# A nanobody against a RuvB-like helicase

A surface of leucines, isoleucines and proline mixed with polar and charged residues poses a double problem: a binder must cover the greasy parts without burying polar groups unpartnered. Here that surface is a largely helical site on a bilaterian RuvB-like helicase.

Target sequence: MIIRTMLYTPQEMKQIIKIRAQTEGINISEEALNHLREISTKTTLRYSVQLLTPANLLAKINGKDSIEKEHVEEISELFYDAKSSAKILVGY

Starting nanobody: QVQLVESGGGLVQAGGSLRLSCAASGFTSKILIMAWYRQAPGKEREWVAAIIAVNGKTKYADSVKGRFTISRDNAKNTVYLQMNSLKPEDTAVYYCYVYSNGNYWGQGTQVTVSA

Computed backbone of the complex, before any changes:
């Protein structure tokens, strides 16, 4: 029998993301973790988990020891906003 | 298909220099972040340096600051790590990392620094 419904509740998704961050040695704020949970319910858990590494790099680049909500938002914006893309891409 | 091809690793004496290269090809989405990580025997993988492709902003781990330089060439999809004043503790497998539409890792290149 193939299960076709969502396997995880939002709280279970949050716990999975938290465990993956811990396994990778990534520090993440509660606000950023809640934002990734929200993203996972609107998209997929896999997508939210894959954001951990690039968000951590943005945190480090901005001199932060942990992922904050703004780093998660910035990664999402890098892909989607054509107007912001023109401004963001000027330096390459 | 996406490829990350690392080169430039090898054996060098302490105080020496190496230049690592990572050529990225096959990406259908823009490359947003490029970085180098390393993993020494018996240790966890650690971040070394990163560059944001869109604005060229760079950052380095404290252990390599002032000795290593990350840069991109005119091809835009090749990233370099210039490693100067190498120490035995720099001995590790060095991995290229790219963020684009997902996370991509190279196979790694061995750097060995002898006393």
């Amino acid at each position: 029998m193939i299960i076709r419904t969502m396997l995880y509740t939002p709280q279970e998704m949050k716990q999975i993301i938290k465990i993956r961050a811990q396994t990778e040695g990534i520090n993440i704020s509660e606000e950023a973790l809640n934002h990734l949970r929200e993203i996972s319910t609107k998209t997929t858990l896999r997508y939210s988990v894959q954001l951990l590494t690039p968000a951590n790099l943005l945190a480090k680049i901005n001199g932060k020891d942990s992922i904050e909500k703004e780093h998660v938002e910035e990664i999402s914006e890098l892909f989607y906003d054509a107007k912001s893309s023109a401004k963001i891409l000027v330096g390459y | 298909q996406v490829q990350l091809v690392e080169s430039g690793g090898g054996l060098v004496q302490a105080g020496g220099s190496l230049r690592l290269s990572c050529a990225a090809s096959g990406f259908t989405s823009k490359i947003l972040i490029m970085a180098w990580y390393r993993q020494a025997p018996g240790k966890e993988r650690e971040w070394v340096a990163a560059i944001i492709a869109v604005n060229g902003k760079t950052k380095y781990a404290d252990s390599v600051k002032g000795r290593f330089t990350i840069s991109r060439d005119n091809a835009k999809n090749t990233v370099y790590l210039q490693m100067n004043s190498l120490k035995p503790e720099d001995t590790a497998v060095y991995y290229c990392y790219v963020y684009s539409n997902g996370n991509y890792w190279g196979q790694g290149t061995q750097v060995t620094v002898s006393a």

Every structure and binding effect below is a computed estimate, not a measurement. Numbering runs sequentially along each chain, without an antibody scheme. Each step makes two changes to the binder and is compared with the working design, the best so far.

## The helix face and CDR3

Are K59R and Y97T predicted to weaken the interaction? Yes, greatly. Binder Lys59 in CDR2 rests on target Ile61, and Tyr97 in CDR3 covers target Thr53 and Leu57. The variant finds no reliable pose. Threonine probably cannot cover what the ring does, though arginine may share the blame.

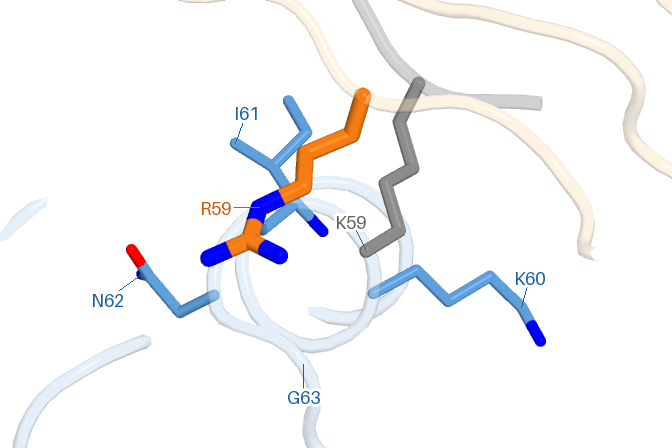
K59R near target Lys60, Ile61 and Asn62, with the old side chain gray, the new one orange and target residues blue. In every panel, a dashed line is a polar contact in that particular model; the text counts only contacts that most of the models share.

Should Y97S with N103V be considered a downgrade? Yes, a large one in the prediction, with no dependable placement. Serine removes the same ring, while valine cannot make the side-chain hydrogen bond that CDR3's Asn103 can offer the backbone of target Gln50.

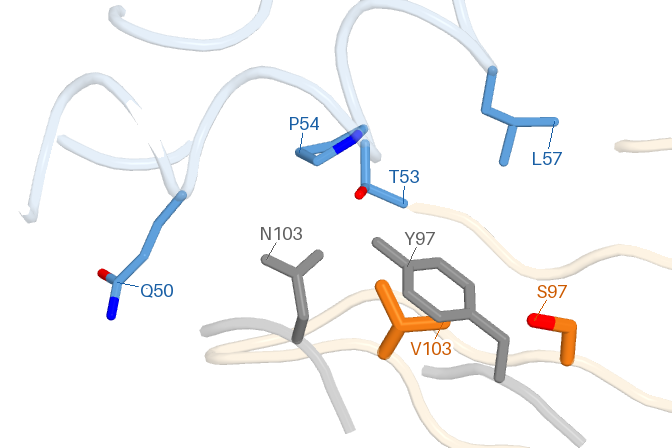
Y97S and N103V beside target Gln50, Thr53, Pro54 and Leu57.

After Y97W and N103M, is the binder expected to attach better? No, far less well, and its position becomes uncertain. Tryptophan keeps an aromatic ring but may crowd target Thr53 and Leu57; methionine is a poor hydrogen-bonding partner for target Gln50.

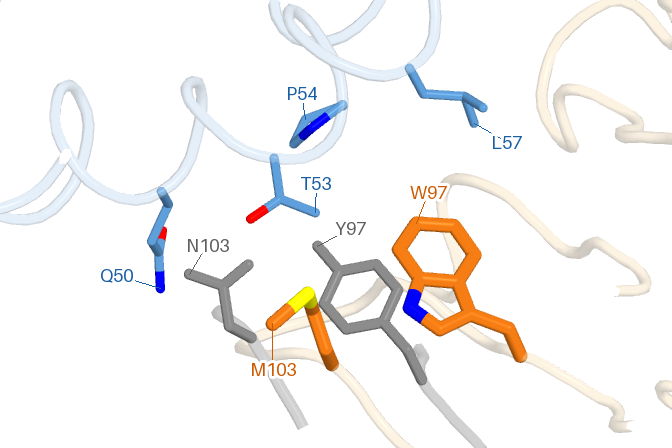
Y97W and N103M near target Gln50, Thr53 and Leu57.

## The hydrophobic patch and surrounding loops

Should L32Y with Y99N be avoided? Yes, predicted binding drops. In CDR1, Leu32 touches target Leu78 and Phe79, whereas Tyr32 keeps only Leu78. In CDR3, Tyr99 spans target Pro54, Ile75 and Phe79, whereas Asn99 keeps only Pro54. The binder shifts, and its Ile52 leaves target Leu58. Reduced hydrophobic coverage is a plausible cause.

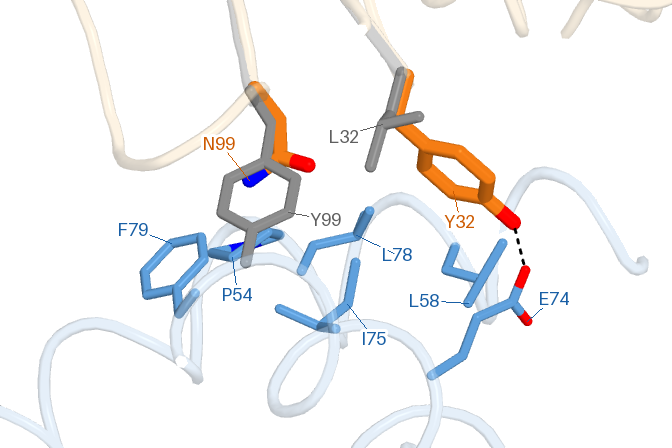
L32Y and Y99N near target Pro54, Ile75, Leu78 and Phe79, with the old binder overlaid on the new pose.

Is I33W with G102L worth pursuing? No, it is predicted to bind far worse, without a trustworthy pose. CDR1's Ile33 sits against target Pro54 and Leu58, where tryptophan may not fit. Gly102 only grazes target Gln50, but leucine could restrict the CDR3 turn.

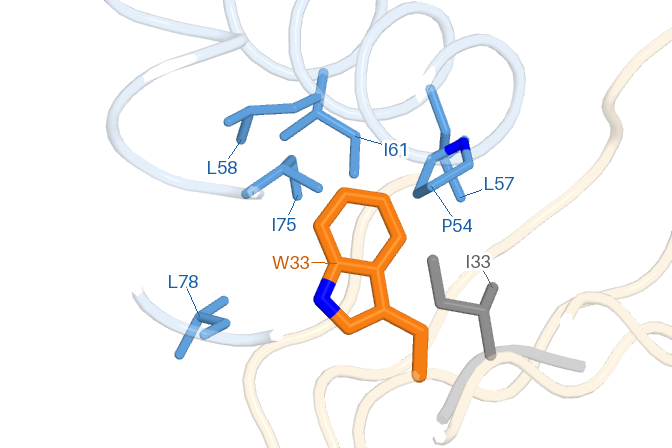
I33W among target Pro54, Leu57 and Leu58.

Which is expected to bind more strongly, V54F with N103D or the working design? The working design, by far; the variant has no settled pose. CDR2's Val54 touches target Ile88 and forms a backbone hydrogen bond with target Tyr92. Phenylalanine may crowd that spot, and aspartate lacks the amide hydrogens to donate to target Gln50's backbone.

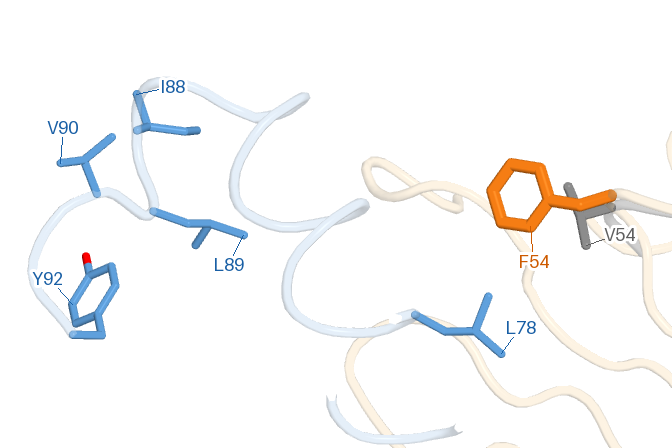
V54F near target Ile88, Leu89 and Tyr92.

Do G56Y and N103Q weaken the modelled interaction? Yes, sharply, leaving the pose unresolved. CDR2's Gly56 has no lasting target contact, but its flexibility may help shape the loop. Glutamine keeps the amide at binder position 103, yet its extra carbon could misalign the bond to target Gln50.

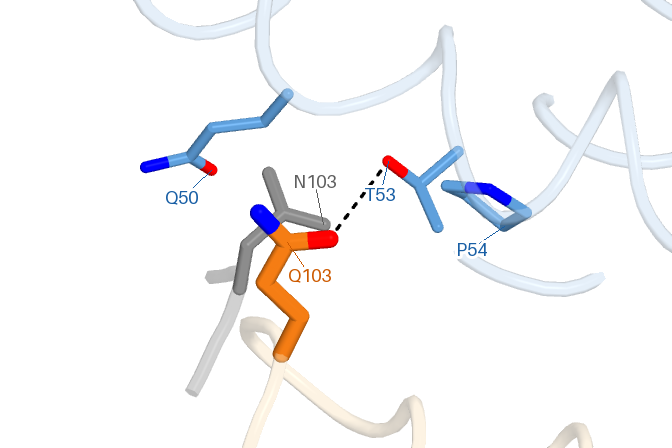
N103Q beside target Gln50, Thr53 and Pro54.

Is L32W with N103D a downgrade? Yes, a steep predicted one, with no convincing pose. Tryptophan brings a rigid double ring to where binder Leu32 meets target Leu78 and Phe79. Aspartate again removes the donor facing target Gln50, so tryptophan's own effect is unknown.

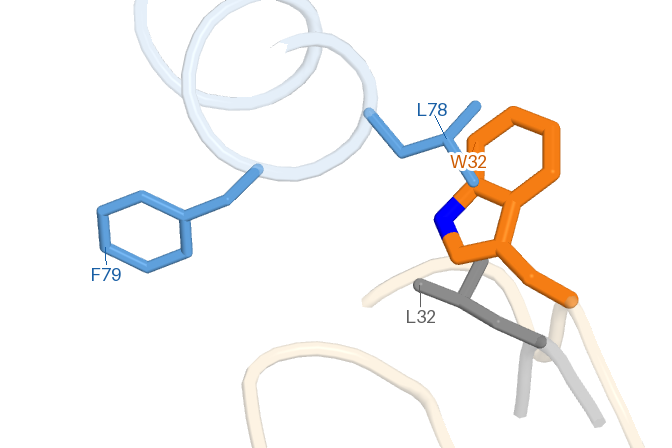
L32W beside target Leu78 and Phe79.

## Ile33 and the interface edges

Does the binder attach better after I33A and V54S? No, less well in the model. Ala33 loses target Pro54 and Leu58, and Ser54 loses target Ile88 and Tyr92. Binder Ala35 gains target Leu57, while Ile52 leaves Leu58. Alanine is probably too short to fill isoleucine's space.

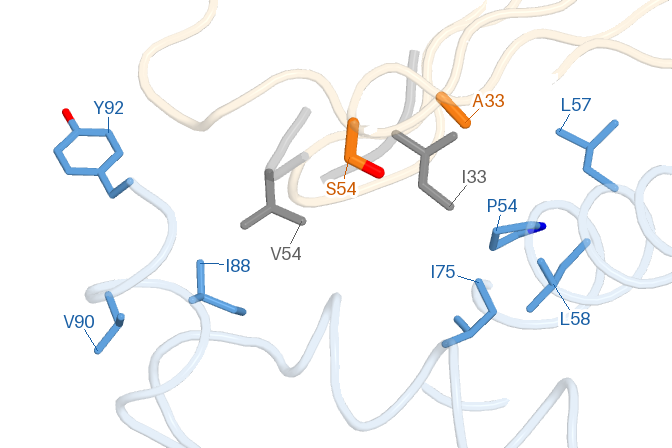
I33A and V54S near target Pro54, Leu58, Ile88 and Tyr92.

Should I33Y with A50D be avoided? Yes, computed binding falls heavily, and no reliable pose emerges. Tyrosine may be too bulky against target Pro54 and Leu58. CDR2's Ala50 lies on target Ile61, a greasy neighbour that cannot compensate aspartate for lost water.

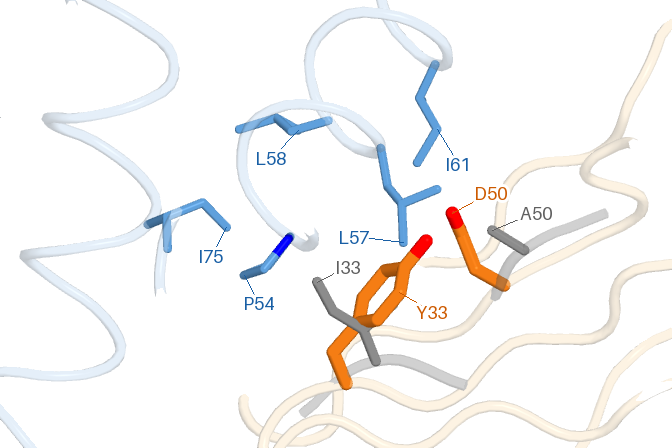
I33Y and A50D near target Pro54, Leu58 and Ile61.

Is I33V with N55Q worth pursuing? No, predicted binding is worse and the pose uncertain. Valine trims one carbon from the side chain facing target Pro54 and Leu58; glutamine lengthens CDR2's Asn55, which only brushes target Gly91. The contacts do not explain why such modest changes hurt.

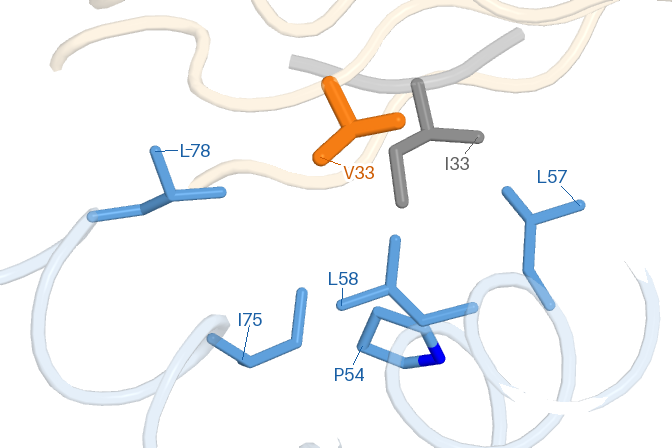
I33V near target Pro54, Leu57 and Leu58.

Which ranks higher for predicted binding, S29F with N101R or the working design? The variant appears stronger and becomes the working design. CDR3's Asn101 merely skims target Gln50 and Phe79, whereas Arg101 lies against target Glu77 and forms a salt bridge. CDR1 position 29 has no steady contact before or after, so arginine is the likelier contributor, though it is not tested alone. Binder Ile33 gains target Leu57 and Lys59 gains target Lys60, while Ile52 loses Leu58.

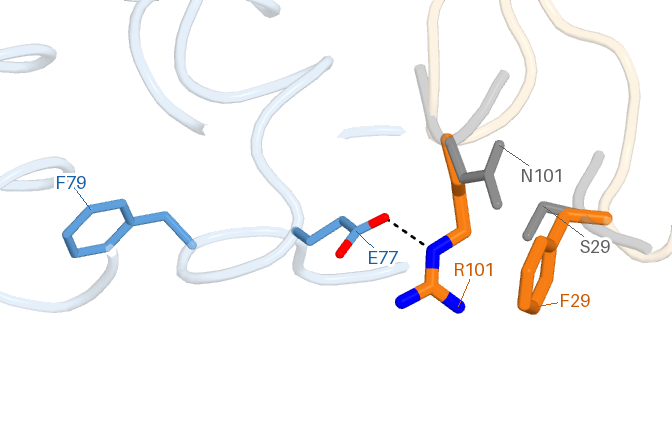
N101R and S29F, with target Glu77 and Phe79.

## The central contacts and their flanks

Are A50D and N103Y predicted to weaken the interaction? Yes, severely, with no credible placement. Aspartate again puts charge against target Ile61, and tyrosine replaces the compact amide at target Gln50 with a ring that may not fit.

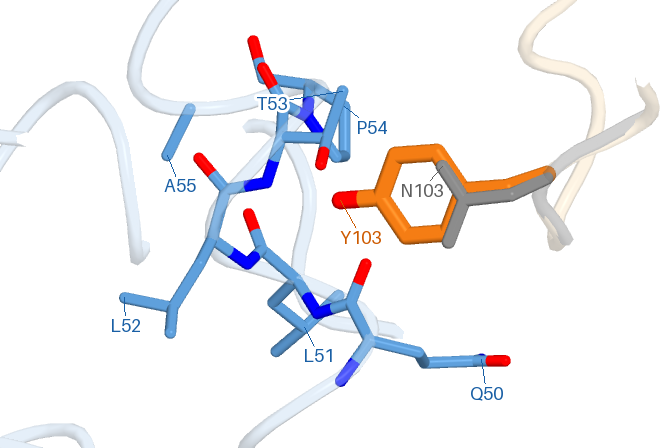
N103Y near target Gln50, Thr53 and Pro54, with the variant overlaid on the earlier design's pose.

Is N55T with Y99F a downgrade? Yes, a large one by prediction. In the working design, binder Asn55 hydrogen-bonds to the backbone of target Leu89; Thr55 makes no steady contact. Phe99 keeps Tyr99's contacts with target Pro54 and Ile75 and adds Phe79, but binder Ile33 loses target Pro54, Leu57 and Leu58. Those losses may outweigh the added contact.

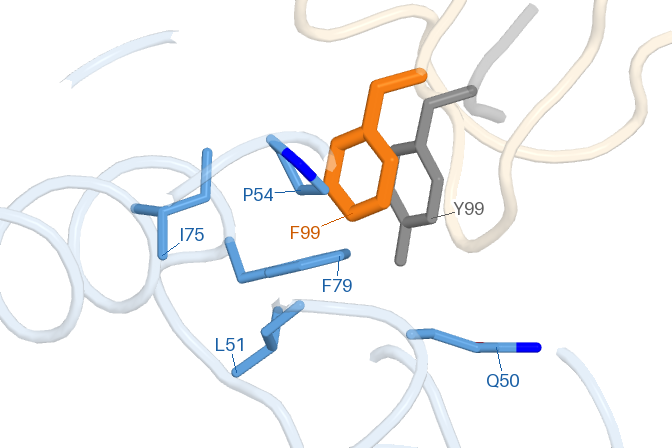
Y99F near target Pro54, Ile75 and Phe79.

Is the binder expected to attach better after K59R and Y97W? No, much less well. Arg59 keeps target Ile61 and hydrogen-bonds to its backbone, but loses Lys60. Trp97 adds target Pro54 to Thr53 and Leu57. The pose shifts: binder Ala50 gains target Leu57, while Ile33 again loses Pro54, Leu57 and Leu58. The larger side chains may pry the centre apart.

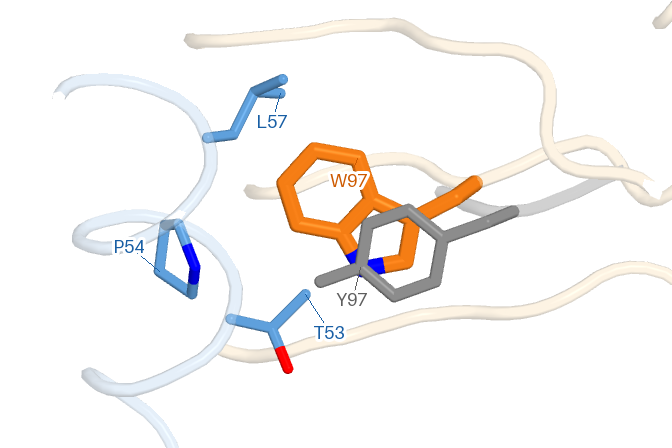
Y97W against target Thr53, Pro54 and Leu57.

Should L32R with V54A be avoided? No, predicted binding rises greatly, and this becomes the working design. Binder Leu32 by now only grazes target Leu89. Arg32 hydrogen-bonds to the backbone of target Glu74, lies along Ile75 and forms a salt bridge with Glu77. Ala54 gives up Val54's contact, now with target Leu89. Arginine's flexible stem and charged tip plausibly explain the gain, although alanine may contribute.

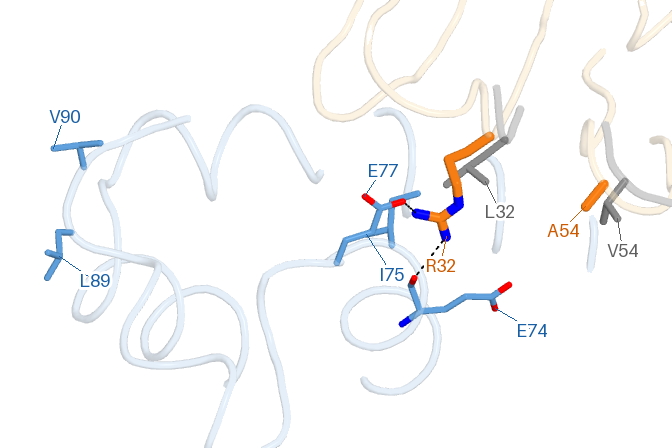
L32R and V54A near target Glu74, Ile75, Glu77 and Leu89.

## What this target wants

The best design carries S29F, L32R, V54A and N101R. It ranks far above the start, with a confidently predicted interface.

Final sequence: QVQLVESGGGLVQAGGSLRLSCAASGFTFKIRIMAWYRQAPGKEREWVAAIIAANGKTKYADSVKGRFTISRDNAKNTVYLQMNSLKPEDTAVYYCYVYSRGNYWGQGTQVTVSA

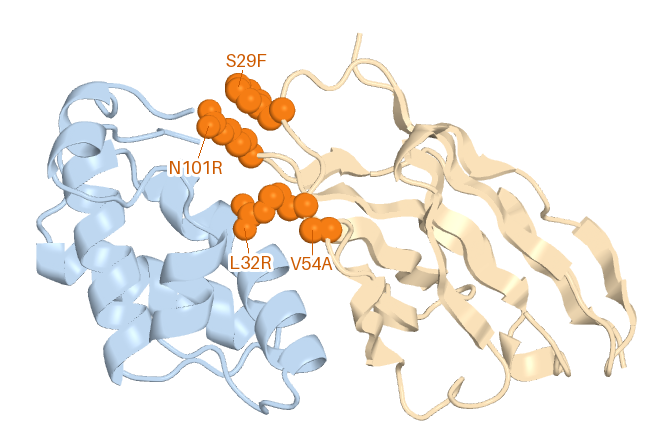
The final complex, with the target pale blue, the binder pale orange and the changed side chains as orange spheres.

The predictions favor a closely fitted hydrophobic centre. Binder Ile33 covers target Pro54, Leu57 and Leu58, flanked by Tyr97 on target Thr53 and Leu57 and Tyr99 on target Pro54 and Ile75. Framework Trp47 lies on target Leu57 and Lys60. Binder Ala50, Ile52, Lys57 and Lys59 surround target Ile61, with Lys57 also hydrogen-bonding to target Asn62.

At the rim, they favor long, positive side chains at binder positions 32 and 101, both reaching target Glu77, and a short amide at 103 for target Gln50. Binder position 54 can do without a steady contact.

Because the changes come in pairs, the cautions are tentative. The predictions discourage resizing binder Ile33 or Tyr97, replacing Tyr99 or Asn103, placing bulky rings at 32 or a negative charge at 50, and gaining contacts elsewhere at the cost of Ile33's hold on the helix.